Reshaping a nanobody against a DUF6438 protein

The target is a DUF6438 domain-containing protein from Clostridiaceae: MSGLIEKADIREITLERTMSYGRFPVYKIIFRNDGTAIYEGKDNVEKIGRYIGEIDKNDFNWLVELINKLNFLDLDDNYSLNESESASVITTVEYDGKRKRVANHAEAGPMELWTIEKVIDGIIFDIYWENEDEVGAE

The starting nanobody, numbered sequentially along its chain, is: QVQLVESGGGLVQAGGSLRLSCAASGFTISFNHMYWYRQAPGKEREWVAAISWYRGRTEYADSVKGRFTISRDNAKNTVYLQMNSLKPEDTAVYYCYVEGYAPYWGQGTQVTVSA

The predicted pose of the binder on its target:
Amino acid sequence: MSGLIEKADIREITLERTMSYGRFPVYKIIFRNDGTAIYEGKDNVEKIGRYIGEIDKNDFNWLVELINKLNFLDLDDNYSLNESESASVITTVEYDGKRKRVANHAEAGPMELWTIEKVIDGIIFDIYWENEDEVGAE
Amino acid sequence: QVQLVESGGGLVQAGGSLRLSCAASGFTISFNHMYWYRQAPGKEREWVAAISWYRGRTEYADSVKGRFTISRDNAKNTVYLQMNSLKPEDTAVYYCYVEGYAPYWGQGTQVTVSA
Repeated sequence: MSGLIEKADIREITLERTMSYGRFPVYKIIFRNDGTAIYEGKDNVEKIGRYIGEIDKNDFNWLVELINKLNFLDLDDNYSLNESESASVITTVEYDGKRKRVANHAEAGPMELWTIEKVIDGIIFDIYWENEDEVGAE
Repeated sequence: QVQLVESGGGLVQAGGSLRLSCAASGFTISFNHMYWYRQAPGKEREWVAAISWYRGRTEYADSVKGRFTISRDNAKNTVYLQMNSLKPEDTAVYYCYVEGYAPYWGQGTQVTVSA
């Protein structure tokens, strides 16, 4: 390839782990192309409450590149298995004035979706989070 | 099925060293952050160390910084905790933990540090 990378104009990437029957983590993460990162922890996570940080531009661009290369925008809107105790992971990409939302229930989705989820998980760990609303959270 | 099996605990004199191992099965540690926790008698379980799968970044509780080192060997699917300059207050059951699709804990390994 000539080295020209073509990608959708992705402005925001959101991952949400929603409430399920059991003890799964419940939180929401938002990455924006301006470097803003927002984390909201709700349950079964070490950080409860709202936190703000910065996503490294190279990490954001790498995630965008993976989303494009793995054809996230062409995935189905929903993947599910018939399991009542499993967590849901919802990944949303805002691009070119549009929105693609993919719900992955009980890891029913394809390997491409799992890969994107894991990369987001990896990036979250490397961000320096500051509690936006509280001091000395425990 | 996901399993975490800790080993390497034992009785050691203050100032000594131990190396804990956590063998994982049923999943690969290659794409998972891995953690060590500990629980002393009568105390709540507390976080000790973490290692990122993404860039290998490590984090430590203030009480163990400079003395403990977490590491991973993805080929052996194993996480390690090297504990140096051990103190009696490090006495606890040490647990390996992964927050993959669901939270999974090991059974724990006892570390006892005598004066």

Every structure and every shift in binding here is computed, not measured.

The first step replaces the binder's asparagine 32 with histidine, and the predicted effect on binding is a reduction. Asn32, in CDR1, hydrogen bonds to target Lys118. A bulkier ring may spoil that bond, but the variant cannot be placed reliably.

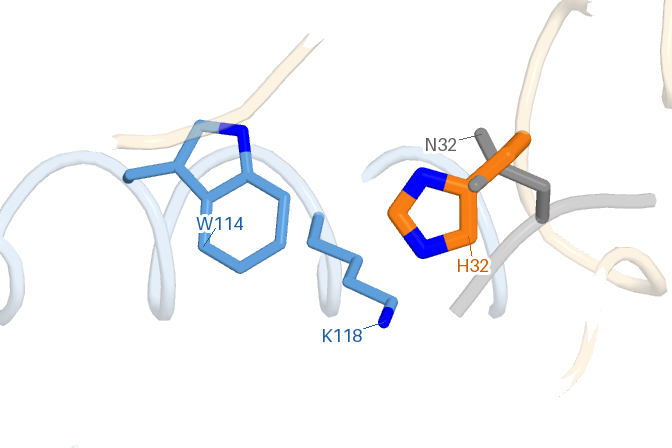
Asparagine 32 to histidine, with the old side chain gray, the new one orange, and target Trp114 and Lys118 blue. Each close-up shows one of several predicted models, with close polar atoms joined by dashes; a bond that most other predictions lack is treated as absent in the text.

With phenylalanine 31 to leucine, tyrosine 35 to glutamate and alanine 102 to leucine, affinity is expected to fall. In the incumbent, the best design so far, Phe31 rests on target Trp114, Tyr35 grazes target Phe125 and Ala102 meets target Phe24. The variant's position is uncertain, and no single replacement can be blamed.

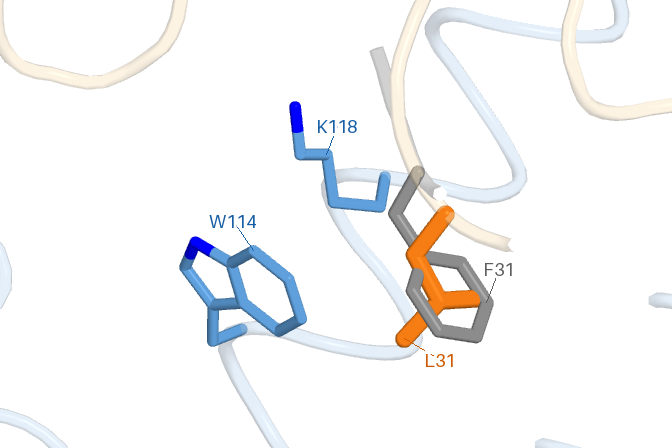
Phenylalanine 31 to leucine, beside target Trp114 and Lys118.

Next come tyrosine 54 to lysine and arginine 57 to tyrosine in CDR2, and the modelled interaction suffers. Tyr54 hydrogen bonds to target Asp59 and covers target Trp62, Gly122 and Ile123, while Arg57 lies against target Phe125 and Asp126. Those contacts may be disturbed, though no dependable structure emerges.

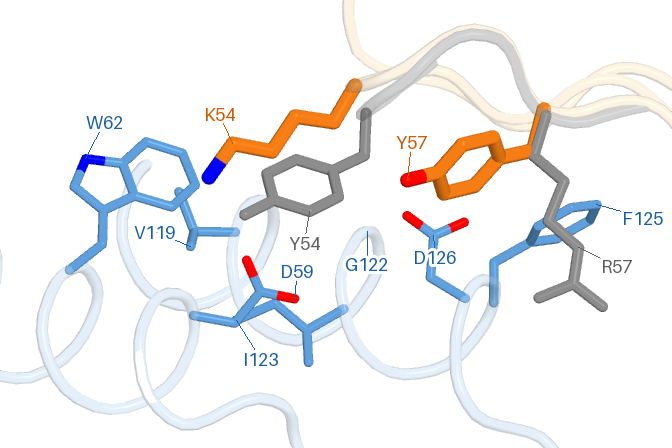
Tyrosine 54 to lysine and arginine 57 to tyrosine, overlaid on the earlier pose near target Asp59, Trp62 and Phe125.

Combining asparagine 32 to tyrosine, histidine 33 to asparagine and proline 103 to alanine is predicted to hurt binding. The original residues engage target Lys118, Asp121 and Arg23 respectively. Where their replacements settle is unclear.

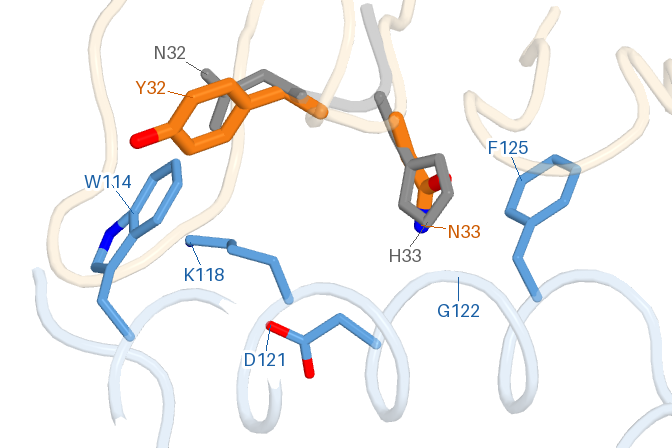
Histidine 33 to asparagine and asparagine 32 to tyrosine, near target Lys118, Asp121 and Phe125.

With tyrosine 101 to arginine and proline 103 to glycine, the binder is expected to hold less firmly. Tyr101 sits against target Ala87, Ala106 and Glu107. Losing its ring while loosening CDR3 with glycine could be costly, but the geometry is too uncertain to say.

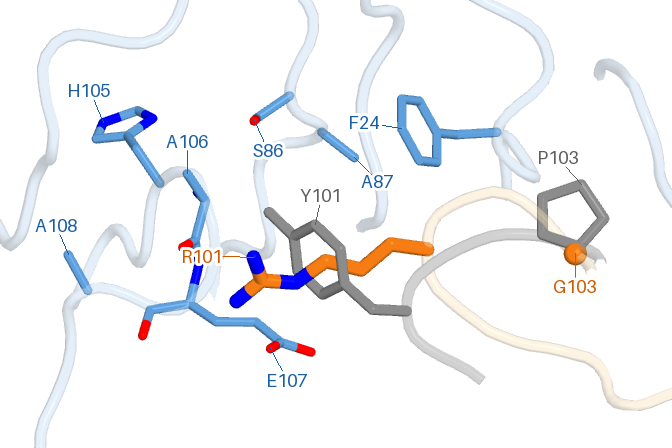
Tyrosine 101 to arginine and proline 103 to glycine, overlaid on the earlier pose near target Phe24, Ala87 and Glu107.

For tyrosine 54 to arginine plus alanine 102 to proline, computed binding strength is level with the incumbent, which stays. Arg54 forms salt bridges with target Asp59 and Asp126, and Pro102 still meets target Phe24. The new charge pairs may only offset losing the ring and a bond from binder His33 to target Asp121.

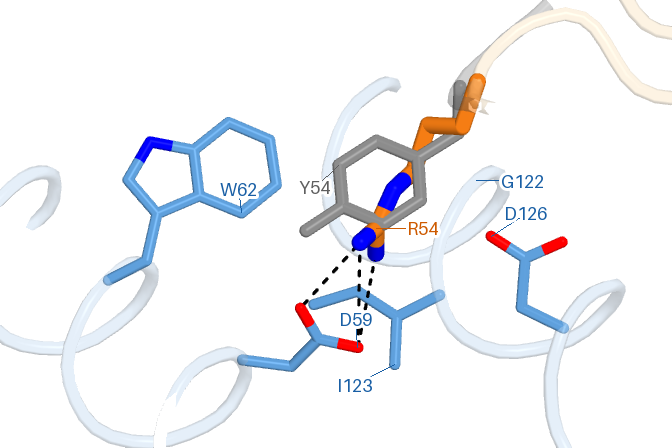
Tyrosine 54 to arginine, among target Asp59, Trp62 and Asp126.

The predicted effect of proline 103 to valine is a large improvement. Proline leans on target Arg23 but has no backbone NH to donate. Valine has one, and it hydrogen bonds to the Arg23 backbone while the residue also reaches target Pro25 and Asn44. That plausibly explains the gain, and this variant becomes the incumbent.

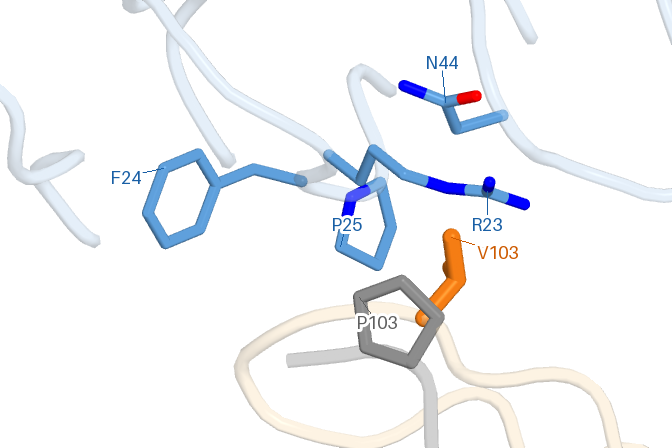
Proline 103 to valine, with target Arg23, Pro25 and Asn44.

Given serine 52 to glycine, tyrosine 54 to valine and valine 103 to isoleucine, affinity is expected to drop sharply. Gly52 draws away from target Phe125, and Val54 meets target Trp62 and Gly122. Ile103 loses the backbone bond and hardly reaches target Arg23, which suggests a tight site, although the replacement is not tested alone.

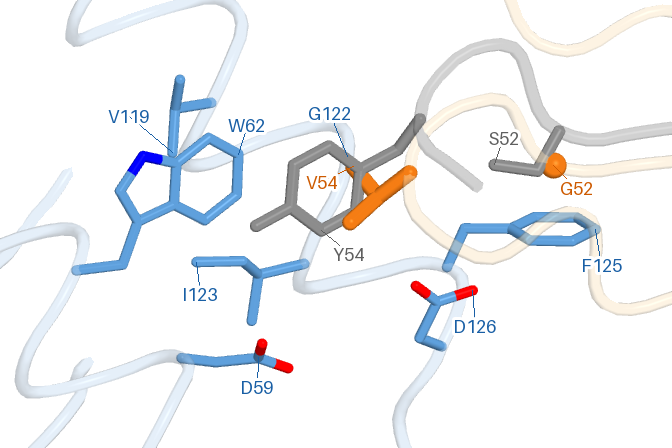
Tyrosine 54 to valine and serine 52 to glycine, near target Trp62, Gly122 and Phe125.

After asparagine 32 to glutamine, the modelled interaction suffers badly. Both amides hydrogen bond to target Lys118, so the contacts do not explain the loss. Perhaps the longer side chain is harder to accommodate.

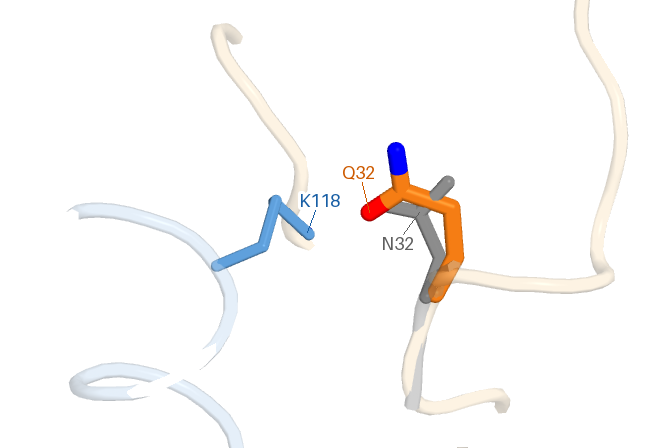
Asparagine 32 to glutamine, beside target Lys118.

Pairing histidine 33 to asparagine with glutamate 99 to glutamine is predicted to hurt binding. Asn33 stays against target Phe125 but lacks histidine's hydrogen bonds to target Asp121. Gln99 keeps target Pro25 and lets go of target Val45.

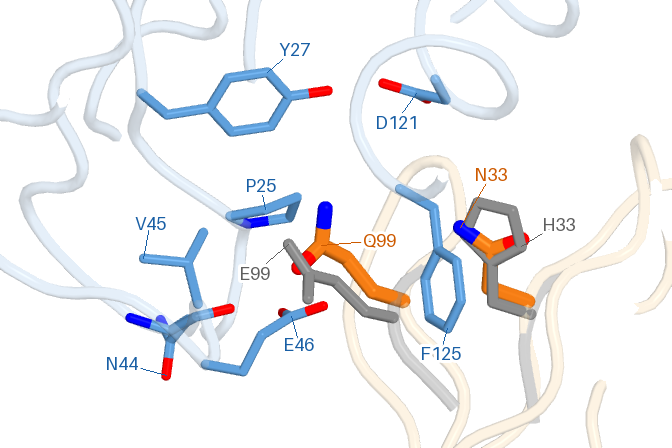
Glutamate 99 to glutamine and histidine 33 to asparagine, with target Pro25, Val45, Asp121 and Phe125.

With serine 52 to glycine, arginine 57 to lysine and glutamate 99 to glutamine, the binder is expected to hold more firmly, and all three carry forward. Lys57 keeps arginine's bond to the target's Asp126 backbone, and Gln99 stays on target Pro25. As Gly52 retreats from target Phe125, binder Tyr35 settles against that ring, and binder Trp53 bonds to the target's Lys118 backbone. Removing the serine side chain may let its neighbours fit better, but the credit belongs to the group.

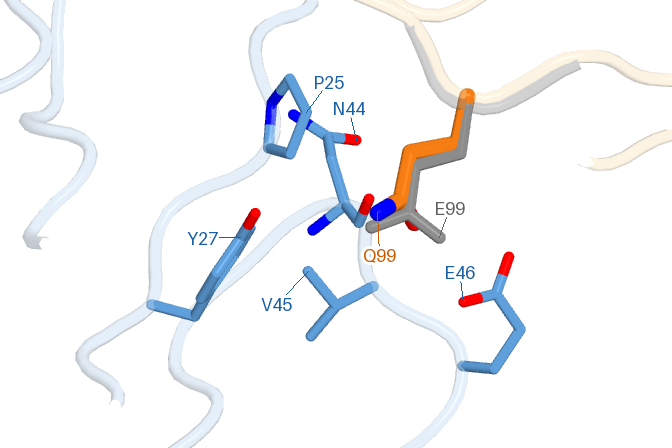
Glutamate 99 to glutamine, near target Pro25 and Val45.

Computed binding strength for phenylalanine 31 to tryptophan matches the incumbent, so Phe31 stays. The larger ring keeps target Trp114 and spreads onto target Lys118, while binder Lys57 loses its bond to target Asp126. Either aromatic seems acceptable.

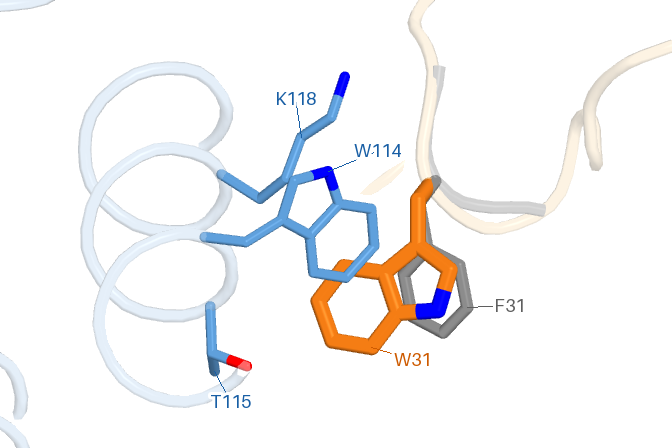
Phenylalanine 31 to tryptophan, beside target Trp114 and Lys118.

The predicted effect of isoleucine 51 to leucine is neutral, and the replacement is dropped. Both residues merely brush target Phe125, so there is probably little to gain or lose.

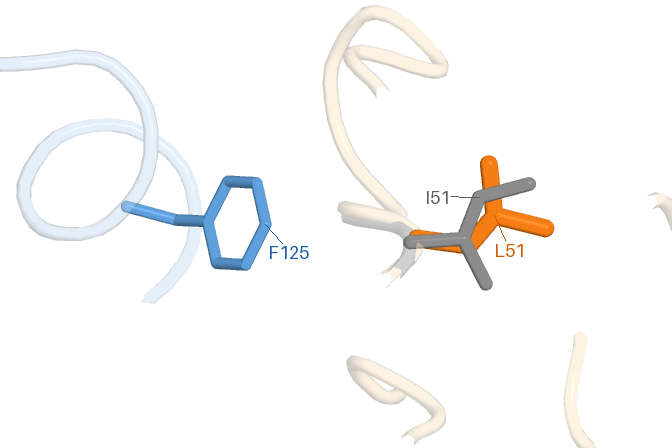
Isoleucine 51 to leucine, near target Phe125.

Given histidine 33 to asparagine and tyrosine 54 to valine, affinity is expected to rise, making a new incumbent. Asn33 preserves the bond to the target's Asp121 backbone and the contact with target Phe125. Compact, nonpolar Val54 fits against Trp62 and Gly122 on the target's helices. Each replacement appeared earlier in losing combinations, so its value may depend on its neighbours.

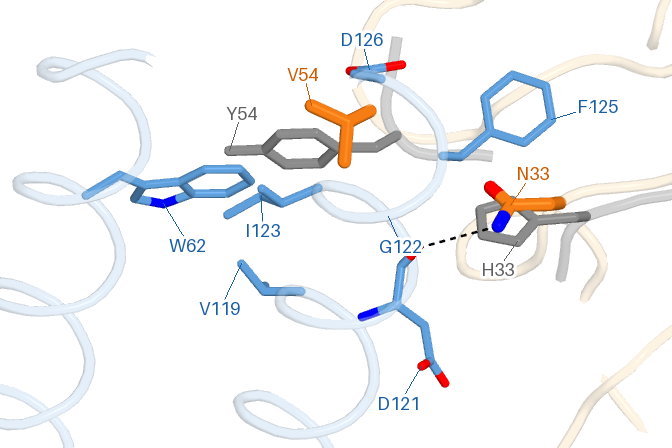
Tyrosine 54 to valine and histidine 33 to asparagine, with target Trp62, Asp121, Gly122 and Phe125.

After asparagine 33 to lysine, tyrosine 35 to phenylalanine and glycine 100 to aspartate, the modelled interaction suffers greatly. The binder shifts, Lys33 lacks the bond to target Asp121, and Phe35 leaves target Glu46 and Phe125. Asp100 gains a salt bridge to target Lys118, apparently too little compensation.

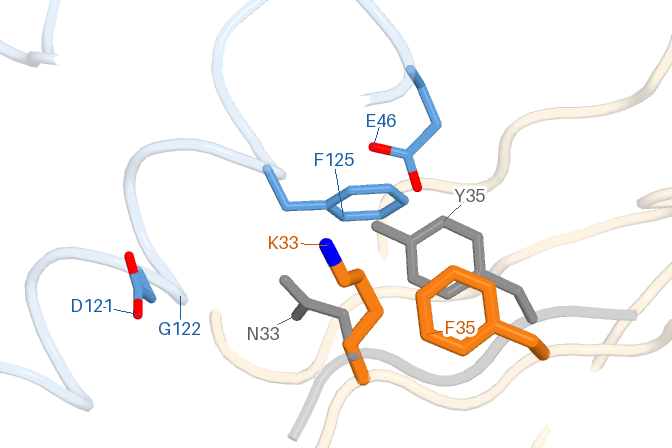
Asparagine 33 to lysine and tyrosine 35 to phenylalanine, near target Glu46, Asp121 and Phe125.

Together, phenylalanine 31 to tyrosine, tyrosine 101 to asparagine and alanine 102 to valine are predicted to hurt binding. Tyr31 keeps target Trp114 but not Lys118, and Val102 keeps target Phe24. Asn101 hydrogen bonds to target Arg17 and Glu107, which may not repay losing the ring's broad contact with target Phe24, Ala87 and Ala106.

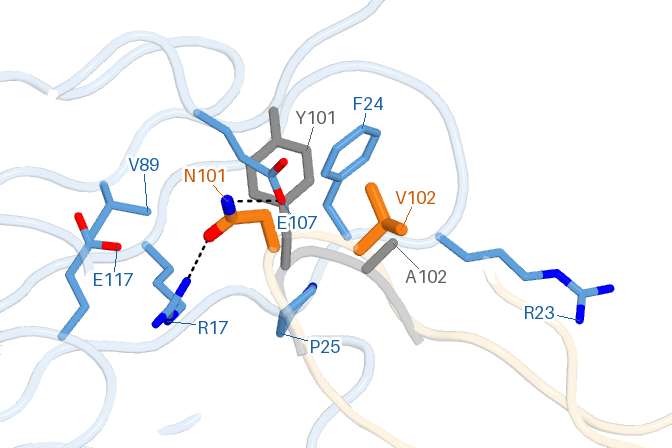
Tyrosine 101 to asparagine and alanine 102 to valine, with target Arg17, Phe24 and Glu107.

With phenylalanine 31 to glutamine, tyrosine 101 to alanine and valine 103 to glutamate, the binder is expected to hold far less firmly. Gln31 leaves target Trp114, Ala101 retains only target Glu107, and Glu103 loses the backbone bond to target Arg23. Any of these losses could contribute.

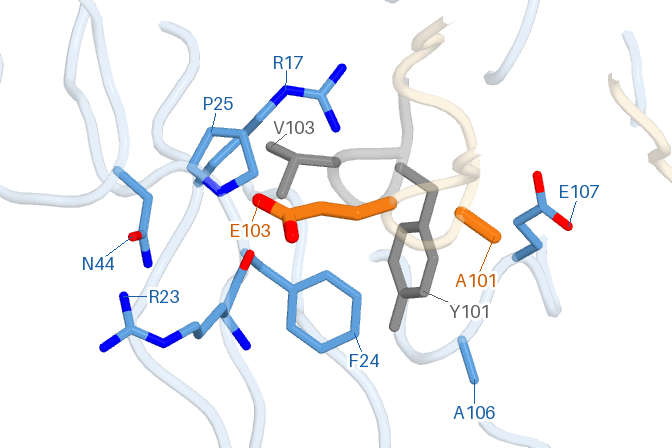
Tyrosine 101 to alanine and valine 103 to glutamate, near target Arg23, Phe24 and Glu107.

For glutamate 59 to asparagine plus tyrosine 97 to phenylalanine, computed binding strength is about unchanged, and the incumbent stays. Binder Asn59 eases off target Phe125, and Phe97 gives up faint contact with target Asn44 and Glu46. Both positions look peripheral.

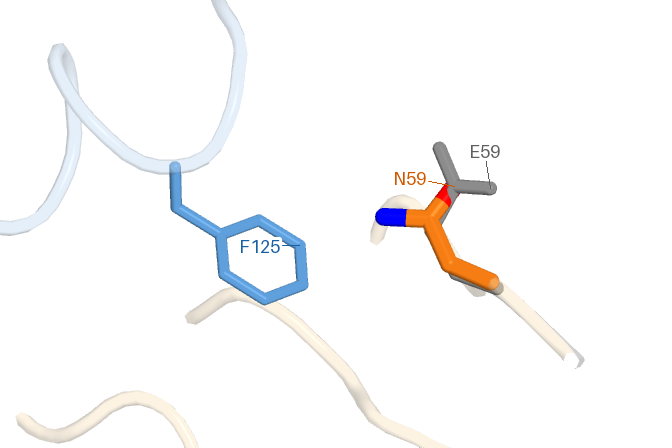
Glutamate 59 to asparagine, beside target Phe125.

The best design overall carries Asn33, Gly52, Val54, Lys57, Gln99 and Val103, and is predicted to bind far better than the start: QVQLVESGGGLVQAGGSLRLSCAASGFTISFNNMYWYRQAPGKEREWVAAIGWVRGKTEYADSVKGRFTISRDNAKNTVYLQMNSLKPEDTAVYYCYVQGYAVYWGQGTQVTVSA

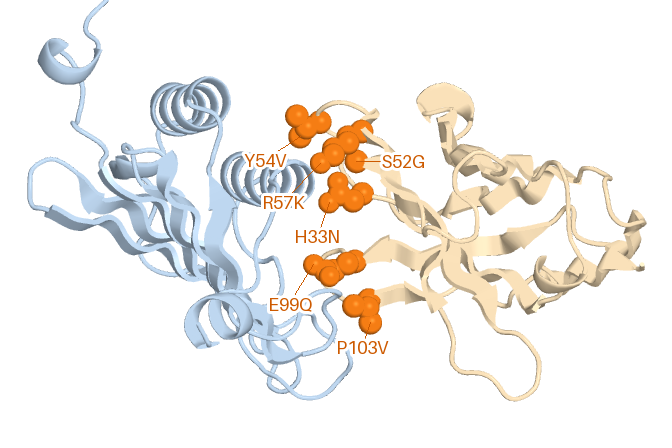
The final complex, with the target pale blue, the binder pale orange and side chains that differ from the start as orange spheres.

In the binder's CDR3, the predictions favor valine at 103, bonded backbone to backbone with target Arg23. This is the only gain traced to a single replacement. They also favor keeping aromatic rings at 101, against target Phe24 and Ala87, and at 31, against target Trp114.

Along the target's helices, the favored binder offers short amides at 32 and 33 for target Lys118 and Asp121, and a compact nonpolar residue at 54. Its Tyr35 and Lys57 lie against target Phe125, with glycine at 52 nearby. Binder Trp53 covers target Val119 and Gly122, and binder Arg55 pairs with target Asp59 and Asp126, though neither is ever varied.

The predictions argue against enlarging binder residue 32. Less certainly, because the replacements come in groups, they disfavor lysine at 33, losing the rings at 31 and 101, and isoleucine or glutamate at 103. An added salt bridge or hydrogen bond is no guarantee of better predicted binding when existing contacts are lost along the way.